Interviewer: What surface does this nanobody cover on its target, a Streptomyces acyl carrier protein? Both chains are numbered sequentially, without an antibody scheme.

Target: MDRVQITETVRECVTELIGTTAFSDDDLLADHGLDSLAGVELTLNLEDRFDITFGDDELSFEHFSKVDTIVGLIEAKLGRTVPG

Starting nanobody: QVQLVESGGGLVQAGGSLRLSCAASGSIYRILIMGWYRQAPGKERELVAAIILNFDTDYADSVKGRFTISRDNAKNTVYLQMNSLKPEDTAVYYCNFLVATEEGGRLPKANYWGKGTPVTVSS

Structure prediction before any mutation:
Amino acid sequence: MDRVQITETVRECVTELIGTTAFSDDDLLADHGLDSLAGVELTLNLEDRFDITFGDDELSFEHFSKVDTIVGLIEAKLGRTVPG
Amino acid sequence: QVQLVESGGGLVQAGGSLRLSCAASGSIYRILIMGWYRQAPGKERELVAAIILNFDTDYADSVKGRFTISRDNAKNTVYLQMNSLKPEDTAVYYCNFLVATEEGGRLPKANYWGKGTPVTVSS
């Protein structure tokens, strides 16, 4: 799964929660209405969509503030998986 | 499934301190929200403090600066450090966790409540 595909999926999940596509990948999602409860739902939706599990240290403001940082985190987790 | 056990309540004089603990056990995928609520006799249960993953921490206005919520994820445990206690803090304190459980592929979520730990602050 390449970075473009990952970004598209993340943006879909965010759009489902905040109801708009009017944000860039490096915007702070909190400025577009993503509150902490929506952040909880986003984590679960992404874990389901990508079949991954975030560690407790990864579920933080630093990692979940922007589409770009979320995509980077997911890329790193998928890159750790041995192809099978 | 999931059980919560509070401890640390008791009787304390005004100005004193107590530290509450709440530990969860059972089929836990992730604890999403860890919270403390309190209910005084004849009153509705009210939020005291909550931790939402590593995203946010929230406090009731009446306890800001006096109470501190913290957690130990390895032990599935939340704490409430209560300083500068007042008679108005007298209540039964309940922990509440929003938990994603390890049942099936969708990770169902539910709120779980402890049985409560009484706190009495004497003047």

Designer: It covers a helical face from target S36 to D48 and a neighbouring stretch, mostly loop, out to F64. Target V40, L44, L59 and F64 offer hydrophobic surface, while E41, E47 and D56 carry negative charge. The binder meets them mainly through CDR1 and CDR2, with K109 contributing from CDR3. All structures and outcomes here are computed, not measured.

Interviewer: Is the binder change L32F an upgrade or a downgrade?

Designer: A predicted downgrade. In CDR1, leucine rests against target V40 and L44, and so does phenylalanine. The larger, rigid ring may fit that helical surface less well, but the contacts alone don't explain the drop.

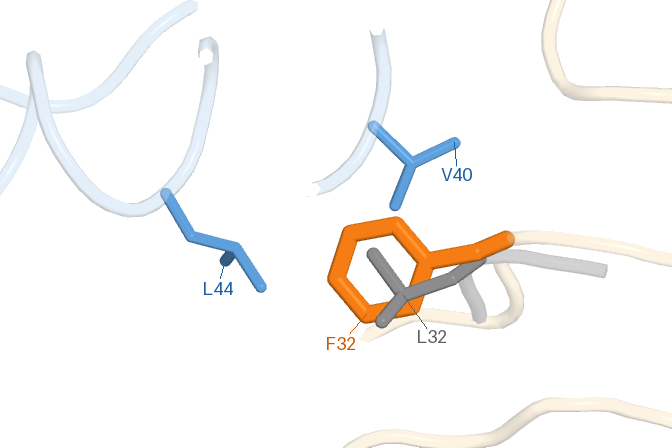
Binder L32F beside target V40 and L44, with the old side chain gray, the new one orange and target residues blue. Each close-up shows one of several predicted models, with close polar atoms joined by dashes; the text goes by what most predictions agree on, which may be fewer bonds.

Interviewer: Where does F55V land relative to the parent sequence?

Designer: Far below it in the prediction. This CDR2 phenylalanine lies against target G39, T43, L59, S60 and F64. With valine, the binder cannot be placed reliably, perhaps because so short a side chain leaves that patch unfilled.

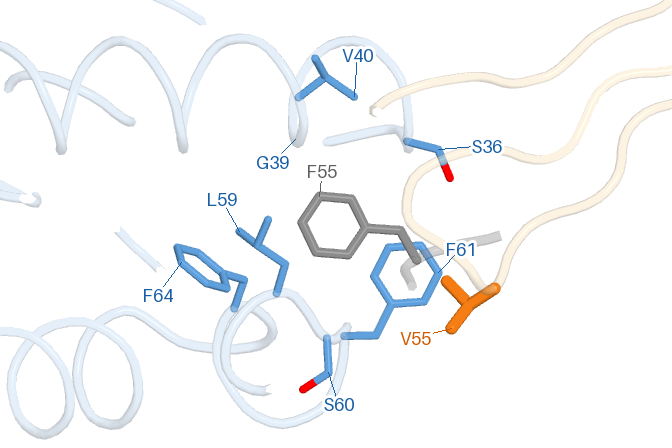
Binder F55V among target residues including G39, L59, S60 and F64.

Interviewer: Is it true that L53G would leave binding unaffected?

Designer: Yes, predicted binding is essentially unaffected, and the parent sequence stays. In CDR2, leucine touches target V40 and L59, whereas glycine only grazes V40. Binder R30 loses its salt bridge to target D56, but binder F55 picks up target V40 and F61, which may compensate.

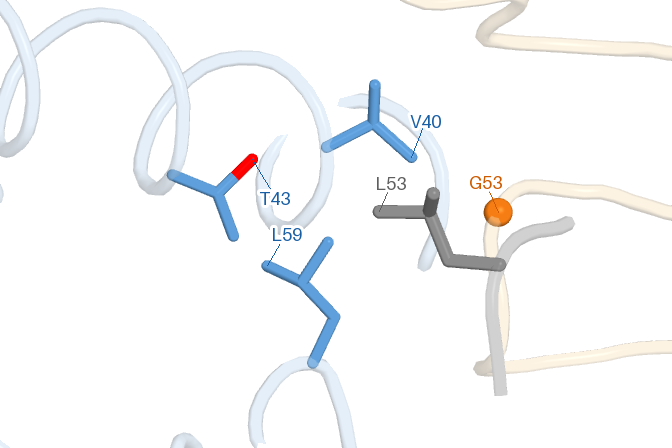
Binder L53G with target V40, T43 and L59.

Interviewer: Any binding benefit from Y29K?

Designer: None; it's a large predicted liability. The CDR1 tyrosine leans on target T53 and hydrogen-bonds to it, while the lysine design has no dependable pose. A flexible charged chain probably cannot replace the ring and its hydroxyl.

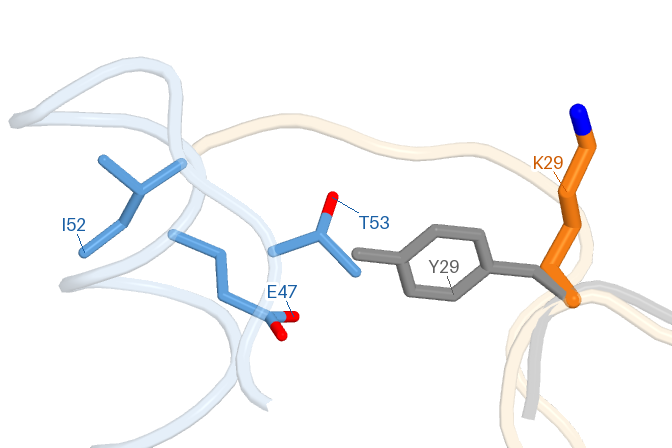
Binder Y29K laid onto the parent's pose, near target E47, I52 and T53.

Interviewer: Is F55Y an upgrade or a downgrade?

Designer: A modelled downgrade. Tyrosine keeps target L59 and S60 and reaches F61, but gives up G39, T43 and F64. Binder N54 also loses its backbone pairing with target L59. The added hydroxyl may push the ring out of its seat.

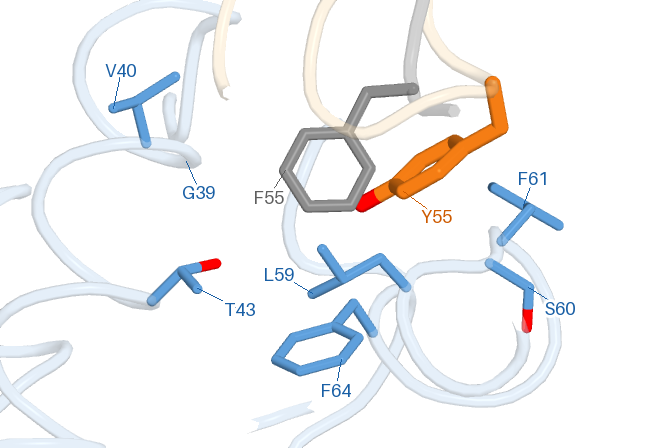
Binder F55Y with target G39, T43, L59, F61 and F64.

Interviewer: Where does binder F55L/D56W land against the parent sequence?

Designer: Far below it, as predicted. These CDR2 changes remove both the F55 ring and the aspartate that hydrogen-bonds to target S36, and no convincing complex emerges. Lost aromatic packing or tryptophan's bulk could be responsible.

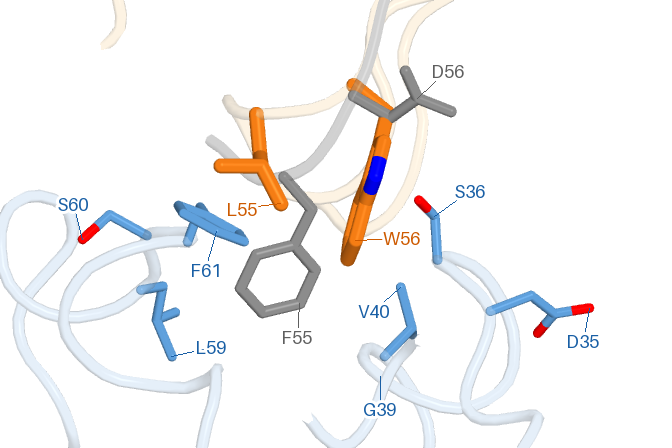
Binder F55L/D56W laid onto the parent's pose, near target S36, G39 and L59.

Interviewer: Would R30M leave binding unaffected?

Designer: No, predicted binding drops sharply. This CDR1 arginine forms salt bridges with target E47 and D56, hydrogen-bonds to the target F54 backbone and touches target L59. With methionine, the placement becomes uncertain. It is long but uncharged, which suggests that the polar tip matters.

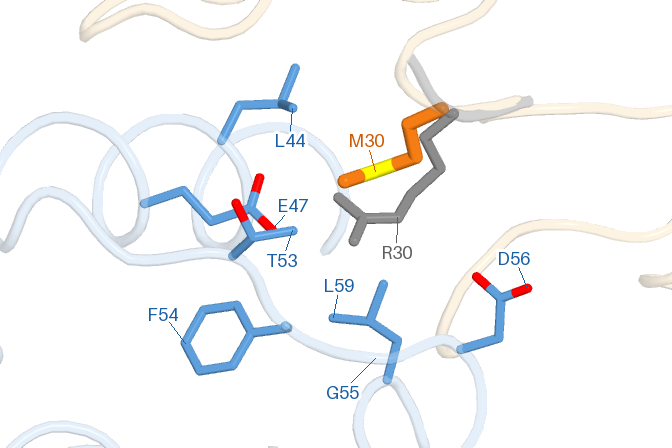
Binder R30M laid onto the parent's pose, near target E47, F54, D56 and L59.

Interviewer: Any benefit from binder D56S/E102R?

Designer: Yes, a predicted benefit, and this becomes the parent sequence. Serine keeps the hydrogen bond to target S36, and binder F55 now touches S36 too. Position 102, in CDR3, has no stable contact before or after. Both changes make the binder less negative, which may suit an acidic target, but neither can be credited alone.

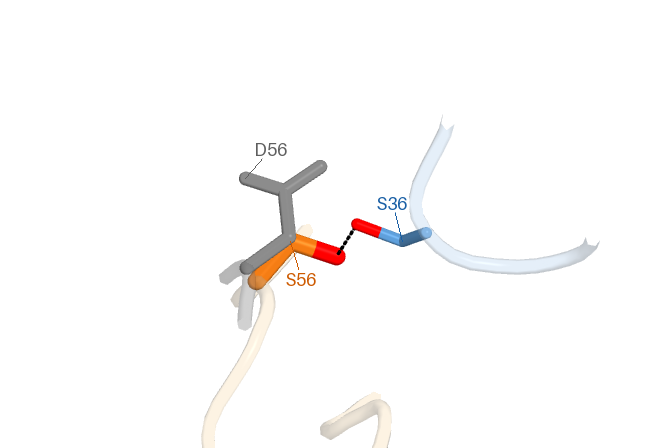
Binder D56S beside target S36.

Interviewer: Is I33V/L98K an upgrade or a downgrade?

Designer: A computed downgrade. CDR1 position 33 skims target L37 either way, and the new CDR3 lysine just brushes target E41, where leucine has no steady contact. Binder R30 and framework N73 both lose their links to target D56, which may outweigh some added packing by binder F55.

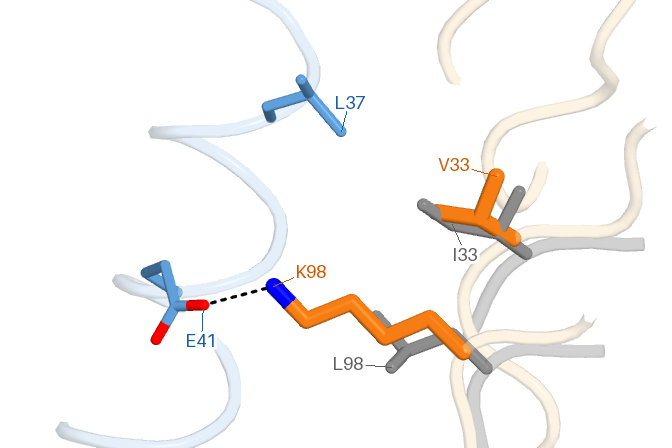
Binder I33V/L98K with target L37 and E41.

Interviewer: Where does R30E/S56N land relative to the parent sequence?

Designer: Far below it in the prediction, with no trustworthy pose. Glutamate puts negative charge where arginine pairs with target E47 and D56, so repulsion is plausible. Replacing the serine that bonds to target S36 may contribute.

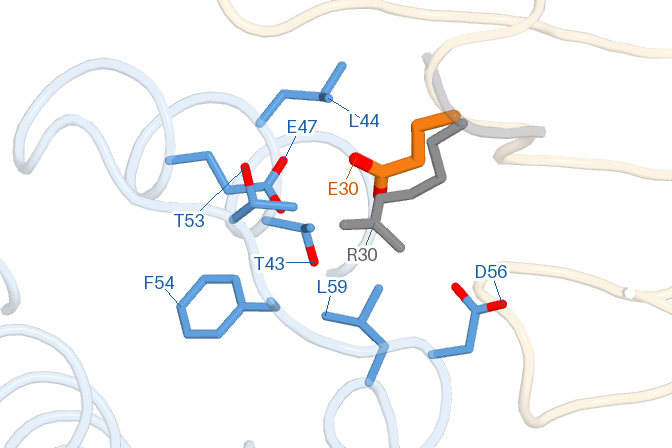
Binder R30E laid onto the parent's pose, near target E47 and D56.

Interviewer: Is it true that L53G/L98K would leave binding unaffected?

Designer: No, modelled binding falls steeply. Glycine again gives up target L59 and most contact with V40. Binder K98 and R106 gain salt bridges to target E41 and D48, but binder R30 loses target D56, and binder Y29 its bond to target E47. Since L53G alone is neutral in the starting design, the lysine, the combination or the newer background may be responsible.

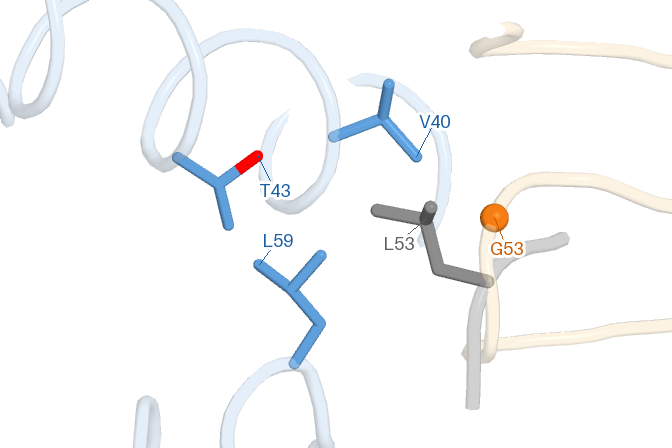
Binder L53G near target V40, T43 and L59.

Interviewer: Any binding benefit from P108V?

Designer: Yes, a predicted benefit, so it joins the parent sequence. Neither residue at this CDR3 position contacts the target steadily, so the contacts offer no explanation. Removing proline might relax the loop beside binder K109, which pairs with target E41.

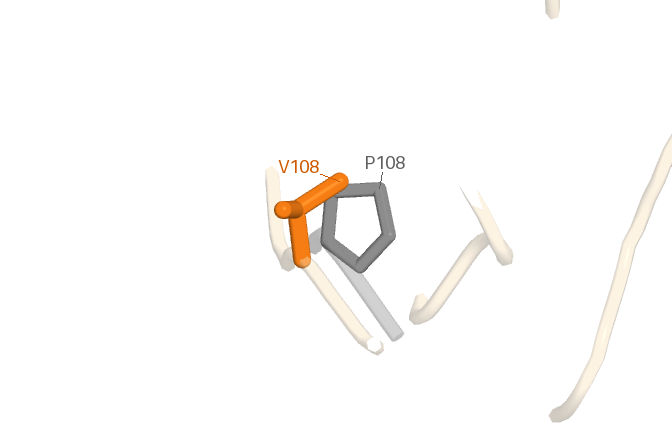
Binder P108V, with no target residue close enough to be drawn.

Interviewer: Is N54P an upgrade or a downgrade?

Designer: A predicted downgrade. This CDR2 asparagine hydrogen-bonds to the backbone of target D56 and pairs backbone to backbone with target L59. Proline touches target L59 and S60 but makes neither bond, as expected without a polar side chain or backbone NH.

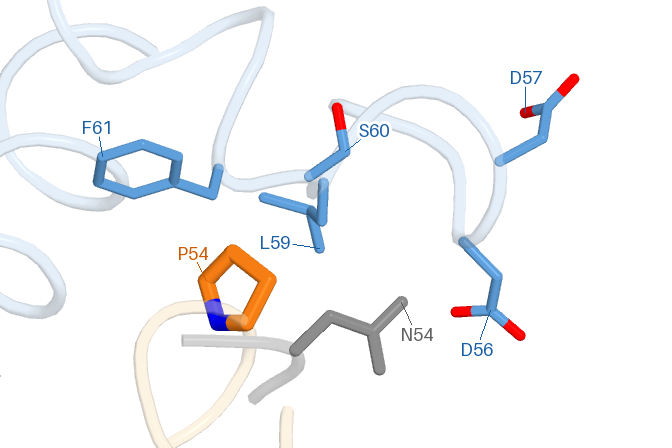
Binder N54P with target D56, L59 and S60.

Interviewer: Where does L32V/F55V land?

Designer: Far below the parent sequence, as modelled, and without a reliable placement. It shortens both the leucine on target V40 and L44 and the side chain spanning target G39, L59 and F64. F55V alone has a similar effect, so the part played by L32V is unclear.

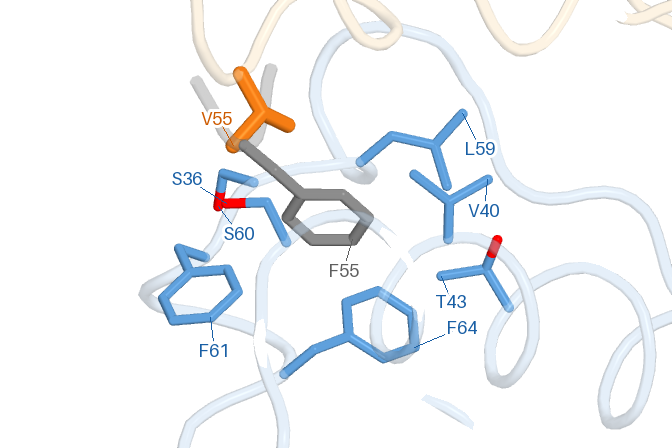
Binder F55V near target S36, L59, F61 and F64.

Interviewer: Would R30S/L98I leave binding unaffected?

Designer: No, predicted binding drops heavily, and the pose is unresolved. Serine is uncharged and too short to bridge target E47 and D56. Binder L98 only grazes target V40, so losing arginine is the likelier cause, though this design doesn't isolate it.

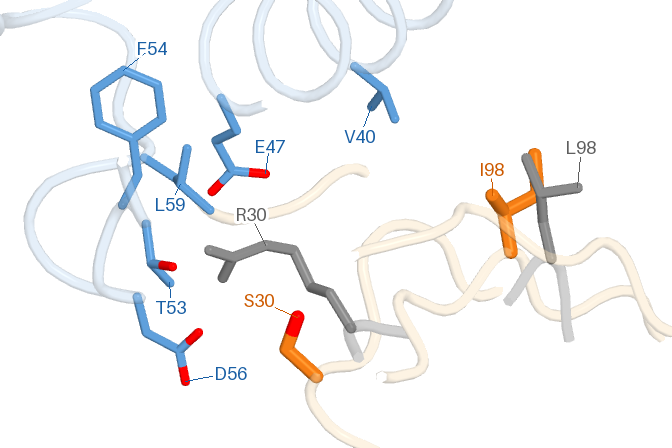
Binder R30S/L98I laid onto the parent's pose, near target V40, E47 and D56.

Interviewer: Any benefit from L53G/F55W?

Designer: None; it's a predicted liability. Tryptophan reaches target L34 but leaves L59 and S60, while glycine also lets go of target L59. With binder N54 losing its backbone pairing there too, CDR2 seems to loosen its hold on that loop.

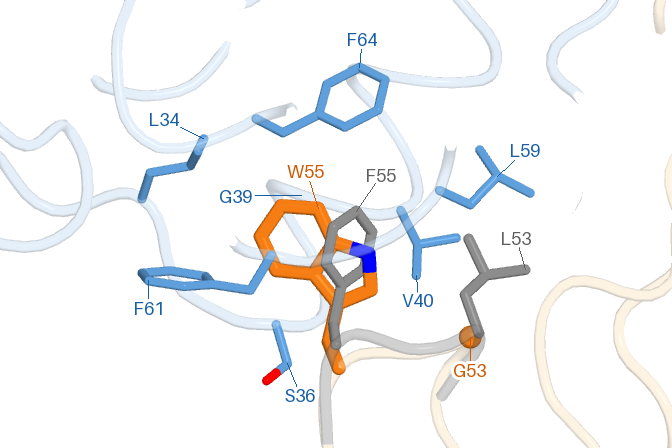
Binder L53G/F55W with target L34, V40, L59 and F64.

Interviewer: Is L53I an upgrade or a downgrade?

Designer: A large predicted downgrade. Isoleucine keeps target V40 but loses L59. Binder R30 loses its bridge to target D56, and binder N54 its backbone pairing. Branching close to the backbone may distort the loop.

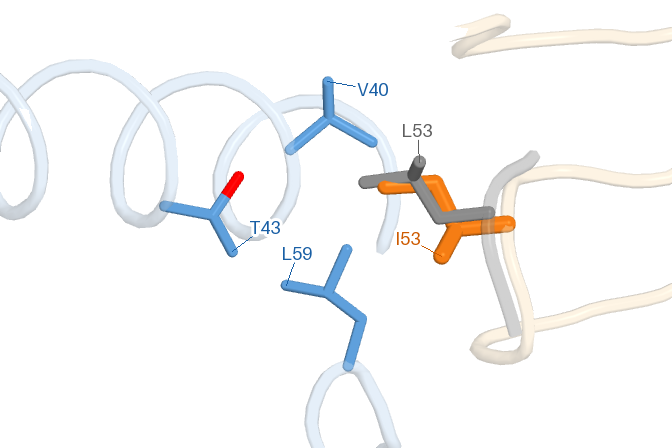
Binder L53I with target V40, T43 and L59.

Interviewer: Where does L53F land relative to the parent sequence?

Designer: Far below it in the prediction. Phenylalanine keeps target L59 but loses V40, and the same binder R30 and N54 links go. Glycine sheds those links without penalty in the starting design, so they aren't the whole explanation. A poorly fitting side chain may cost more here than an absent one.

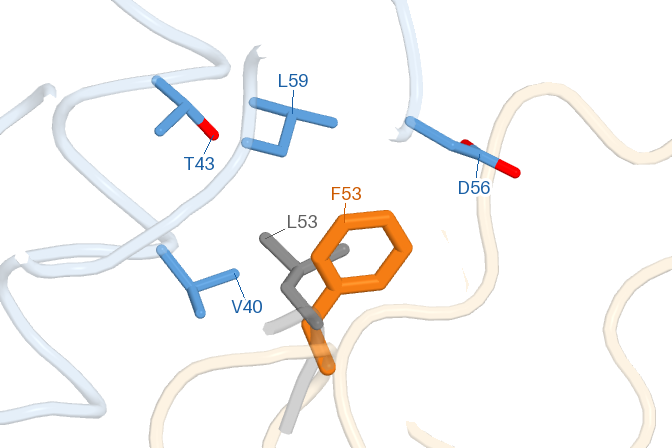
Binder L53F with target V40, T43, D56 and L59.

Interviewer: Which design comes out best?

Designer: The one carrying D56S/E102R/P108V. Its predicted binding is far better than the starting design's, with moderate confidence in the interface.

Final nanobody: QVQLVESGGGLVQAGGSLRLSCAASGSIYRILIMGWYRQAPGKERELVAAIILNFSTDYADSVKGRFTISRDNAKNTVYLQMNSLKPEDTAVYYCNFLVATREGGRLVKANYWGKGTPVTVSS

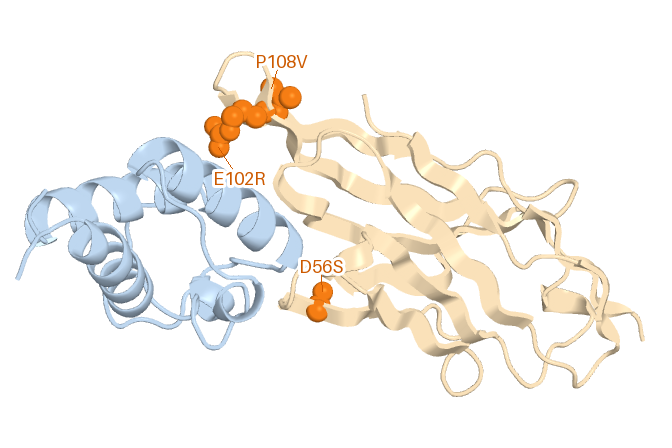
The whole final complex, with the target pale blue, the binder pale orange and side chains that differ from the start as orange spheres.

Interviewer: What does this target want from a binder?

Designer: The predictions favor keeping the core of CDR1 and CDR2. In CDR1, that means arginine at 30 between target E47 and D56, tyrosine at 29 bonding to target E47 and T53, and leucine at 32 on target V40 and L44. In CDR2, it means leucine at 53 spanning target V40 and L59, asparagine at 54 bonding to the target backbone, and phenylalanine at 55 against target G39, L59 and F64. A small polar residue at binder 56 suits target S36, and binder K109 pairs with target E41, though it is never varied.

They also favor serine at 56 together with arginine at 102, and valine over proline at 108. They disfavor removing the positive charge at 30, resizing the side chain at 55, lysine at 29, proline at 54, and isoleucine or phenylalanine at 53. Both designs with lysine at 98 fall behind, even the one gaining salt bridges, so a new contact is best judged alongside what the rest of the interface loses.